Q: The target is a virulence factor from Bacteroidota.

Target sequence: MLSATSLFSKAQELPLKTWKGNDRNPLVLYISGDGGFNTFTNGFCASVNKKGYTVTALNSRSYFWSKISPEQAAAAISAYIDDAFKSRAGQQLILLGYSFGGDVSPFIINRLSASAKKHLASVILMDPSTSTDFEIHVSDMWGKPKKRSMDVIAEINKMGNHKTAIILGEDGKDFPLRSVSLKNFRSERLPGGHHFAGNTDGLAATIQKYM

Starting minibinder: SKEDEKILKELTKYPLSELLALVKQAVNSLDQRLFSLAAAAILKKFGSFESMKKFMLKKAGKNFDDKKKKIFAFFLQDFADPQGEYDYFSFRGQ

A model of the two together, with the target as the first chain:
């Protein structure tokens, strides 16, 4: 075993899963919710893949089980992006964040390396919340939602000119769209609540408009 | 499994207090299999998942610290949704 410093500096390997598509199309990087690679994520990613896209999903249950800094997450994802684009004909990246993944995505995007960020063509946030601290929490199961330290809306408003869509469920989630000041921004509300009634094919068709 | 079915049949004979002790043991030892068997036996006593969930969440809220609540919550989610159709909720709105 290495020194105590090495234990705290262990490289964070990204827990990824890939559905291979046509390399001429954009690469889709999907950041999951706290369910990780559950039926919703597997179904949605497969539906996007059927439209011809390579989809790489990050397992947020695994990756964010313990708190991780936005800088560490962005560095790891930048390295993945740089490596992925060494051998692709299509050079555009679409970043999809679902739920928890939508909460952390703006922070990651704003901290991507210049080399990784140049590939970013579109951002899609699906049913995000308004705060995060880059750690999976479960207090909502006890009806005790807790505002976390980092403001998601404020961070979205720093994302610049990237084409951005926010896709919301209608199960009573009160996401403050009026506070979003991003110039290149669209939004849509869909039926079926936080999981969009499990209609992953319909969801993929909808988000394709924003890709 | 057939072994799990035999264990479950025996566990359904246990009083609720003993099944809750097994839940605590499962969380403390990170034993998903024990958790699932105990939860299945508890479910038999309630007749519906929603009433069992409400009861177990109340007990876990009183008896576990935040770290163990996280383990408990994911064990319960995996028990309730073994195909992974659901996420836990992030903070909603506000």
């Amino acid at each position: 075993m290495l020194s105590a410093t090495s234990l705290f500096s262990k490289a964070q390997e990204l827990p990824l899963k890939t559905w291979k598509g046509n390399d001429r199309n954009p690469l889709v990087l999907y950041i999951s919710g706290d369910g990780g690679f559950n039926t919703f994520t597997n179904g949605f990613c497969a539906s996007v893949n059927k439209k011809g896209y390579t989809v790489t999903a990050l397992n947020s249950r695994s990756y964010f089980w313990s708190k991780i800094s936005p800088e560490q997450a962005a560095a790891a994802i930048s390295a993945y992006i740089d490596d992925a684009f060494k051998s692709r004909a299509g050079q555009q990246l679409i970043l999809l964040g679902y739920s928890f993944g939508g909460d952390v995505s703006p922070f990651i995007i704003n901290r991507l390396s210049a080399s990784a960020k140049k590939h970013l063509a579109s951002v899609i946030l699906m049913d995000p919340s308004t705060s995060t601290d880059f750690e999976i929490h479960v207090s909502d199961m006890w009806g005790k939602p807790k505002k976390r330290s980092m403001d998601v809306i404020a961070e979205i408003n720093k994302m610049g000119n990237h084409k951005t869509a926010i896709i919301l469920g209608e199960d009573g989630k009160d996401f403050p769209l009026r506070s979003v000041s991003l110039k290149n921004f669209r939004s849509e509300r869909l039926p079926g609540g936080h999981h969009f009634a499990g209609n992953t094919d319909g969801l993929a068709a909808t988000i394709q408009k924003y890709m | 499994s057939k072994e799990d079915e035999k264990i479950l049949k025996e566990l359904t004979k246990y009083p609720l207090s003993e099944l809750l002790a097994l839940v605590k043991q499962a969380v403390n030892s990170l034993d998903q299999r024990l958790f699932s068997l105990a939860a299945a036996a508890i479910l038999k006593k309630f007749g519906s998942f929603e009433s069992m969930k409400k009861f177990m969440l109340k007990k876990a809220g009183k008896n576990f610290d935040d770290k163990k609540k996280k383990i408990f919550a994911f064990f319960l989610q995996d028990f309730a949704d073994p195909q992974g159709e659901y996420d836990y909720f992030s903070f909603r709105g506000q």

All structures and outcomes here are computed, not measured, with each effect judged by comparing predicted interfaces. What does the first step, Y88E in the binder, do?

A: Predicted binding is greatly reduced. The binder's Tyr88, in a loop, only grazes the target's Asp34, yet with glutamate there the binder cannot be placed reliably. Repulsion between the two acids is a plausible cause. The starting design remains the incumbent, the best so far and the base for the next change.

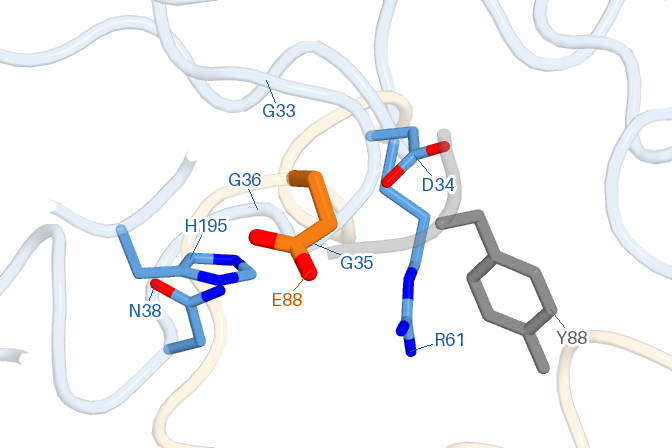
Y88E laid onto the earlier pose near target Asp34, Asn38 and Arg61, with the old side chain gray, the new one orange and target residues blue. The close-ups each come from a single predicted structure, whose polar contacts are dashed; the text goes by what most predictions agree on, which may be fewer bonds.

Q: What about F74W?

A: It reduces predicted binding. Phe74, on the binder's fifth helix, nestles among target Asp34, Arg61, Trp65, Ile136 and Val138. Tryptophan yields no dependable pose, perhaps because its larger ring does not fit that space.

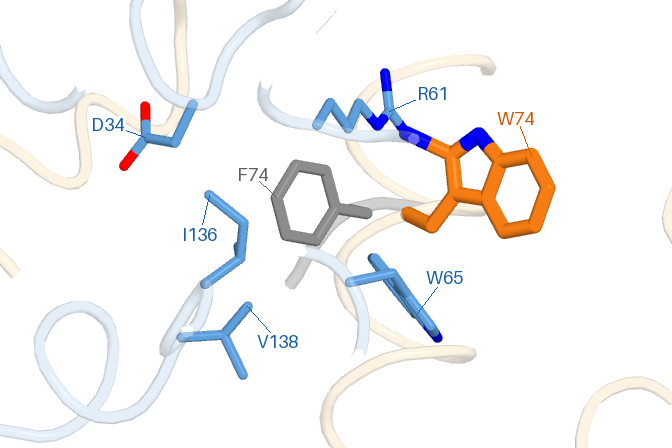
F74W among target Asp34, Arg61, Trp65, Ile136 and Val138.

Q: How does Q77Y+P82Q fare?

A: Predicted binding is greatly improved, and this becomes the incumbent. On the fifth helix, Gln77 only brushes target Arg61, whereas Tyr77 rests against target Gly35 and hydrogen-bonds to Asn38. The pose shifts, and binder Asp81 takes over from Gln83 in hydrogen-bonding to target Thr39. Position 82 has no lasting contact either way, though removing a proline may relax the helix. Neither change can take the credit alone.

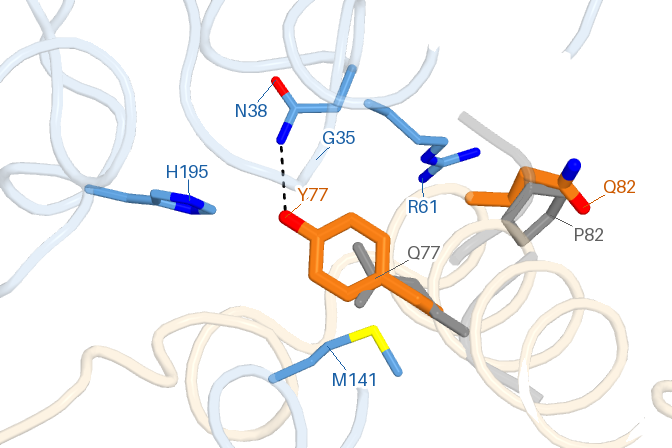
Q77Y+P82Q with target Gly35, Asn38 and Arg61.

Q: And Y77H on that design?

A: Predicted binding is reduced, so tyrosine stays. Histidine still meets target Gly35 and adds Met141, but hydrogen-bonds to Arg61 instead of Asn38. Binder Ile71 gains contact with target Trp65, while binder Phe74 loses target Asp34. The small polar ring may favor a poorer seating of the helix.

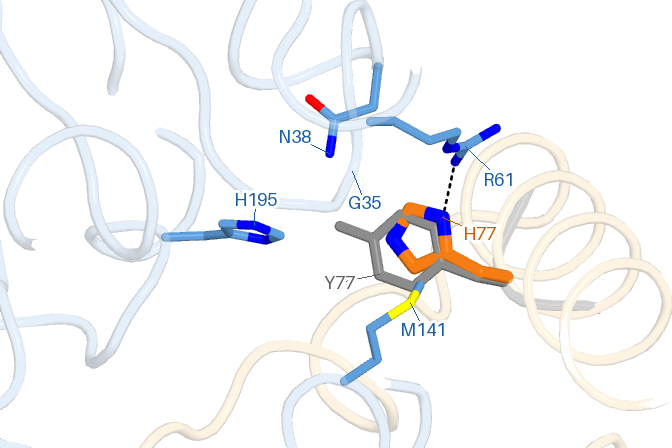
Y77H beside target Gly35, Asn38, Arg61 and Met141.

Q: What comes of K24E?

A: Predicted binding is essentially unchanged, and the incumbent stands. Neither lysine nor glutamate at this position on the binder's second helix keeps any contact with the target, which probably explains why reversing the charge matters so little.

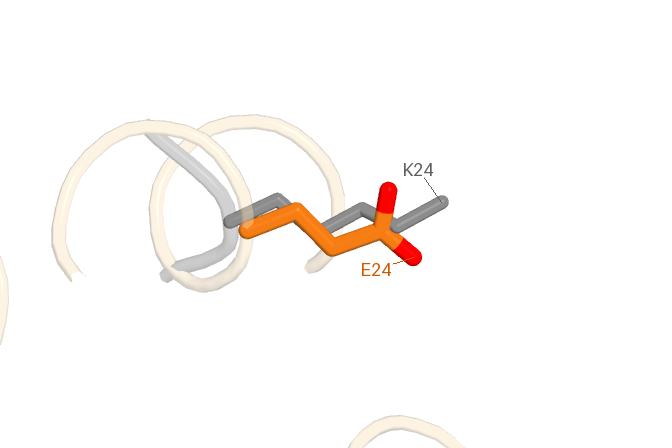
K24E, with no target residue close enough to draw.

Q: What happens with D81L+R92M?

A: The pair sharply reduces predicted binding. Leu81 lies against target Asn38 and His195 but cannot make aspartate's hydrogen bonds to Thr39. In the binder's tail, Arg92 has a salt bridge to target Asp103 and hydrogen bonds to Ser99 and the backbone of Asp127 and Pro128; Met92 only contacts target Met141. The pose shifts, turning binder Tyr77 from target Asn38 to His195. Either set of lost polar contacts could be responsible.

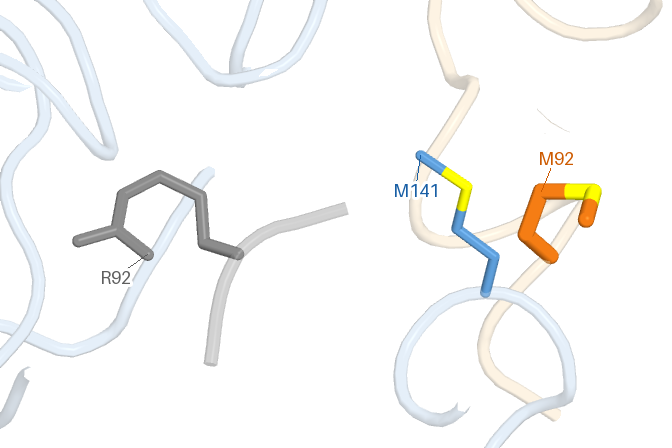
R92M near target Met141, with the old binder laid onto the new pose.

Q: And K69F+F74D?

A: Predicted binding is greatly reduced, with no trustworthy pose. Binder Lys69 only skims target Val138 here, while Phe74 occupies a largely hydrophobic site. Aspartate would strip out that ring and put a negative charge near target Asp34. That is a likely explanation, although K69F may contribute.

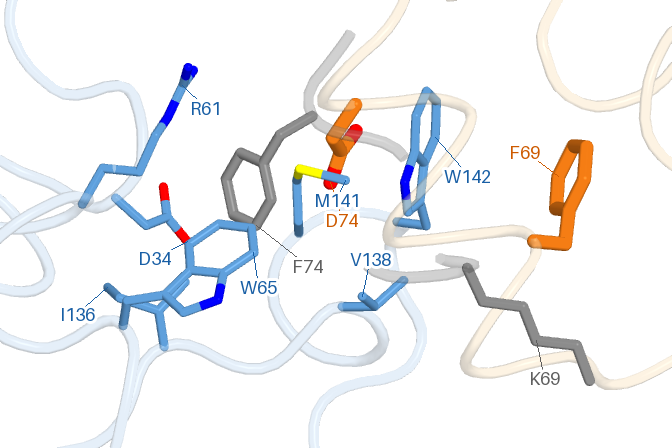
K69F+F74D laid onto the earlier pose near target Asp34, Trp65, Val138 and Trp142.

Q: What does D31I+K70I do?

A: It causes a large reduction in predicted binding, and the binder's placement becomes uncertain. Lys70, on the fifth helix, lies along target Trp65, Ile136 and Val138 and hydrogen-bonds to the backbone of the first two. Isoleucine has neither its reach nor its amino group. Binder Asp31, in a loop, has no stable target contact, but an effect on the fold cannot be excluded.

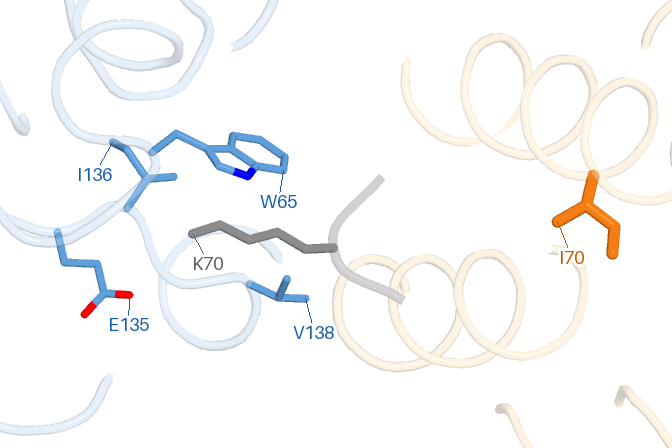
K70I laid onto the earlier pose beside target Trp65, Glu135, Ile136 and Val138.

Q: How about G61E?

A: Predicted binding is improved, making this the new incumbent. Gly61, on the binder's fourth helix, has no regular partner, whereas glutamate leans on target Trp142 and forms a salt bridge with Lys144. Its carbon chain appears to suit the ring, and its charge the lysine. Replacing glycine may also steady the helix.

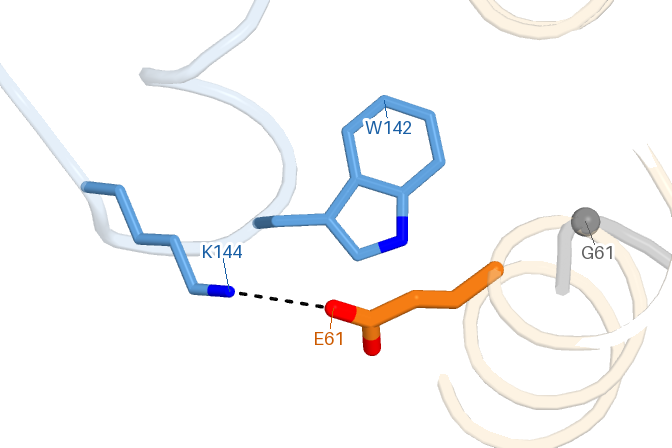
G61E near target Trp142 and Lys144, with the old binder laid onto the new pose.

Q: What follows from Y77L+F91L?

A: Predicted binding stays about level, so neither change is kept. Leu77 trades tyrosine's contacts with target Gly35 and Asn38 for one with Met141. In the tail, Leu91 reaches target Asp34, where Phe91 has no persistent contact. The new packing may compensate, or the tyrosine's hydrogen bond may be dispensable.

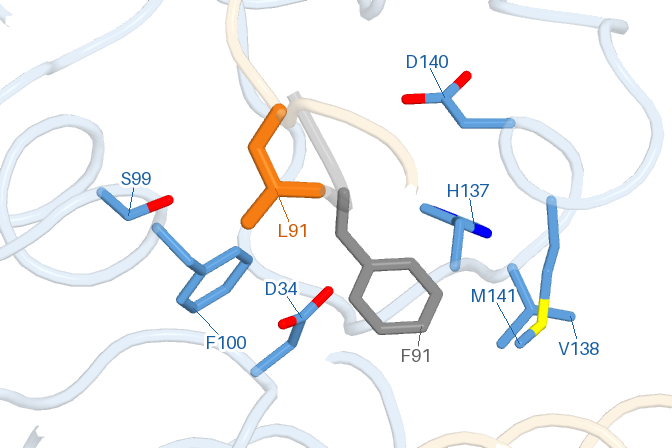
F91L near target Asp34, Val138 and Met141.

Q: What is the effect of A73K?

A: Predicted binding is heavily reduced. Ala73, on the fifth helix, tucks against target Val138, Met141 and Trp142, and lysine keeps only Val138 and Trp142. The pose shifts: despite some new contacts elsewhere, binder Leu57 loses target Met141 and its backbone hydrogen bond to Trp142, and binder Glu61 slips off that tryptophan. There seems to be too little room for a long, charged side chain.

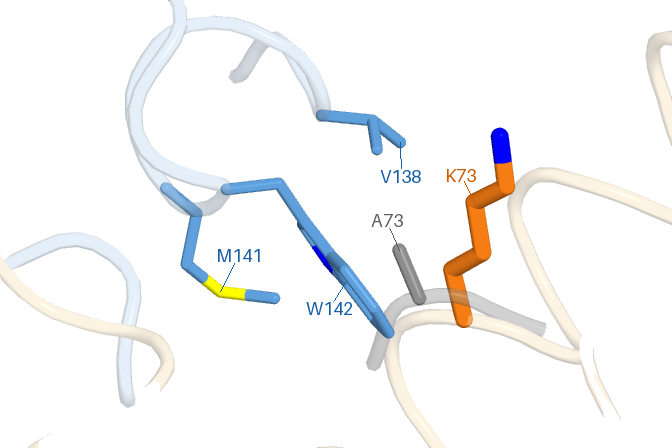
A73K against target Val138, Met141 and Trp142.

Q: And L57E+E61F?

A: This step reduces predicted binding. Both fourth-helix positions still touch target Trp142, but Glu57 lacks leucine's contact with target Met141 and its backbone hydrogen bond to Trp142, while Phe61 cannot form the salt bridge to target Lys144. Several fifth-helix contacts loosen too. The site seems to prefer the hydrophobic residue at 57 and the acid at 61, though the two effects are not separated.

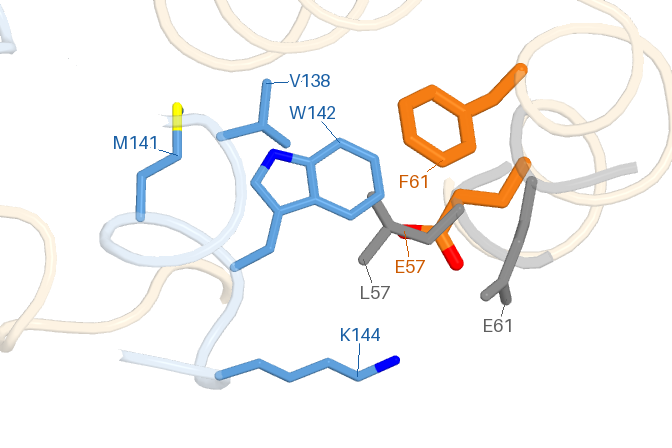
L57E+E61F beside target Met141, Trp142 and Lys144.

Q: What does F89V give?

A: No appreciable change in predicted binding, and the incumbent holds. Either side chain in this binder loop contacts target Met141, suggesting that the aromatic ring is not required.

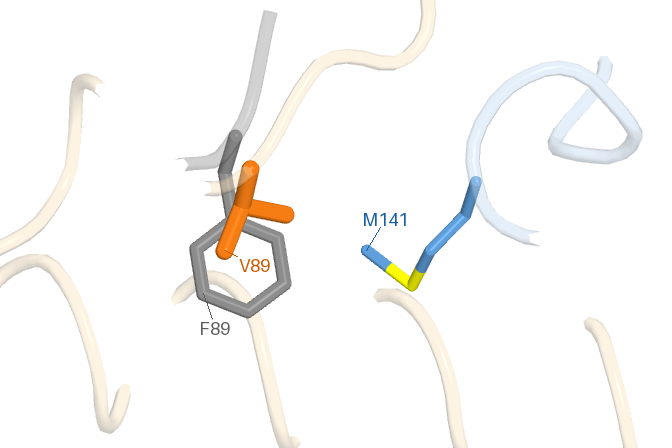
F89V next to target Met141.

Q: What about F91L by itself?

A: Predicted binding is much the same, so Phe91 stays. Leucine again reaches target Asp34, without evident benefit. This suggests it is not masking a penalty from Y77L in the earlier pair.

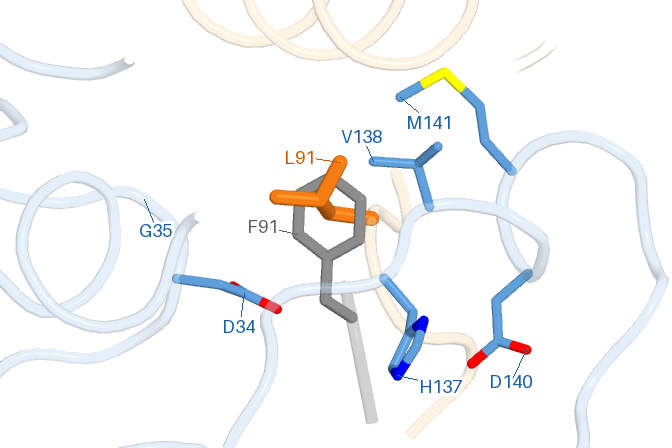
F91L with target Asp34, Gly35 and Met141.

Q: How does D81F turn out?

A: Predicted binding is greatly reduced. Binder Asp81 hydrogen-bonds to both the side chain and backbone of target Thr39. Phenylalanine, like leucine earlier, settles against target Asn38 and His195 instead, and binder Tyr77 loses its bond to Asn38. This single change shows that position 81 matters in its own right, probably because hydrophobic contact cannot replace the Thr39 bonds.

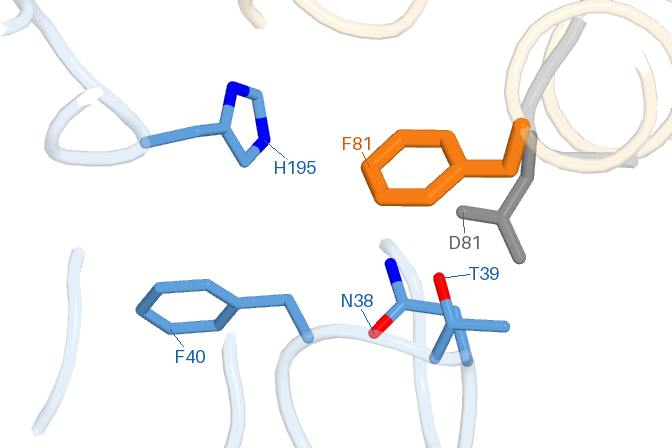
D81F near target Asn38, Thr39 and His195.

Q: And G93D?

A: It leaves predicted binding about unchanged and is not adopted. This tail position keeps its backbone hydrogen bond to target Ser129 and gains a salt bridge with Arg148, while binder Arg92 bonds to the backbone of target Asp127. The contacts do not explain why these additions bring no gain.

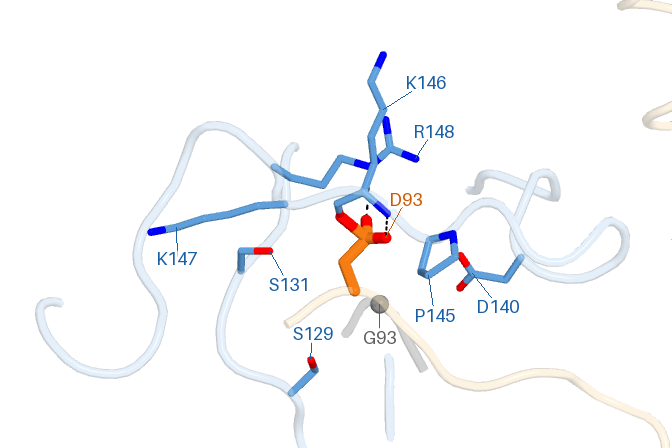
G93D near target Ser129 and Arg148.

Q: What happens with Y86S?

A: Predicted binding holds roughly steady, and the incumbent remains. Tyr86, in a binder loop, rests on target His195, which serine hardly reaches. That contact apparently contributes little.

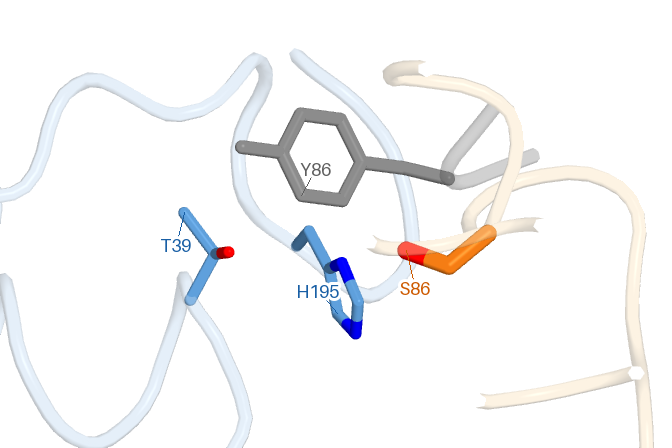
Y86S with target Thr39 and His195.

Q: How about Y77L+Y86M?

A: Predicted binding is effectively unchanged, so the pair is not kept. Met86 preserves the contact with target His195. Leu77 only grazes target Gly35 and Arg61 and makes no bond to Asn38, again suggesting that this hydrogen bond is optional.

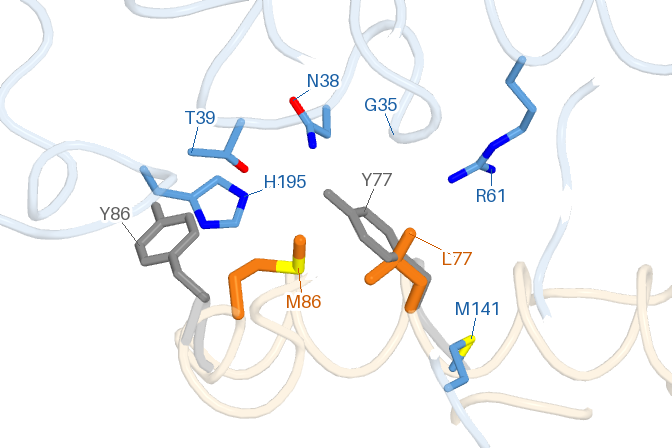
Y77L+Y86M among target Gly35, Asn38, Arg61 and His195.

Q: Which design is best overall?

A: The incumbent carrying Q77Y+P82Q and G61E, whose predicted binding is greatly improved over the start and whose interface is modelled with confidence.

Its sequence: SKEDEKILKELTKYPLSELLALVKQAVNSLDQRLFSLAAAAILKKFGSFESMKKFMLKKAEKNFDDKKKKIFAFFLYDFADQQGEYDYFSFRGQ

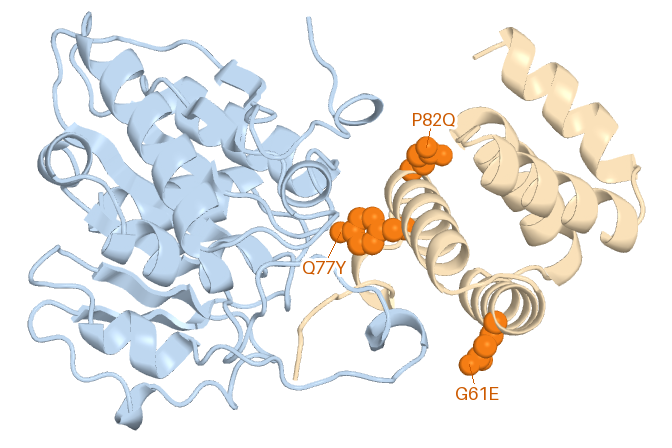
The whole final complex, with the target pale blue, the binder pale orange and side chains that differ from the start as orange spheres.

Q: What does this target want from a binder?

A: The predictions favor a helix fitted closely against target Trp65, Ile136, Val138, Met141 and Trp142. On the binder, that means a small residue at 73, phenylalanine at 74 and probably lysine at 70 to reach the target backbone. The neighboring helix does best with leucine at 57 and glutamate at 61, both on target Trp142, with the acid paired to target Lys144.

Polar contacts complete the site. Aspartate is favored at binder position 81 for its bonds to target Thr39, and binder Asp78 pairs with target Arg61, though no step tests it. Position 77 accepts tyrosine or, apparently, leucine more readily than histidine.

The predictions argue against lysine at 73, tryptophan and probably aspartate at 74, hydrophobic residues at 81, and glutamate at 88, near target Asp34. Binder loop positions 86, 89, 91 and 93 tolerate the changes tried, but extra contacts there bring no predicted gain in binding.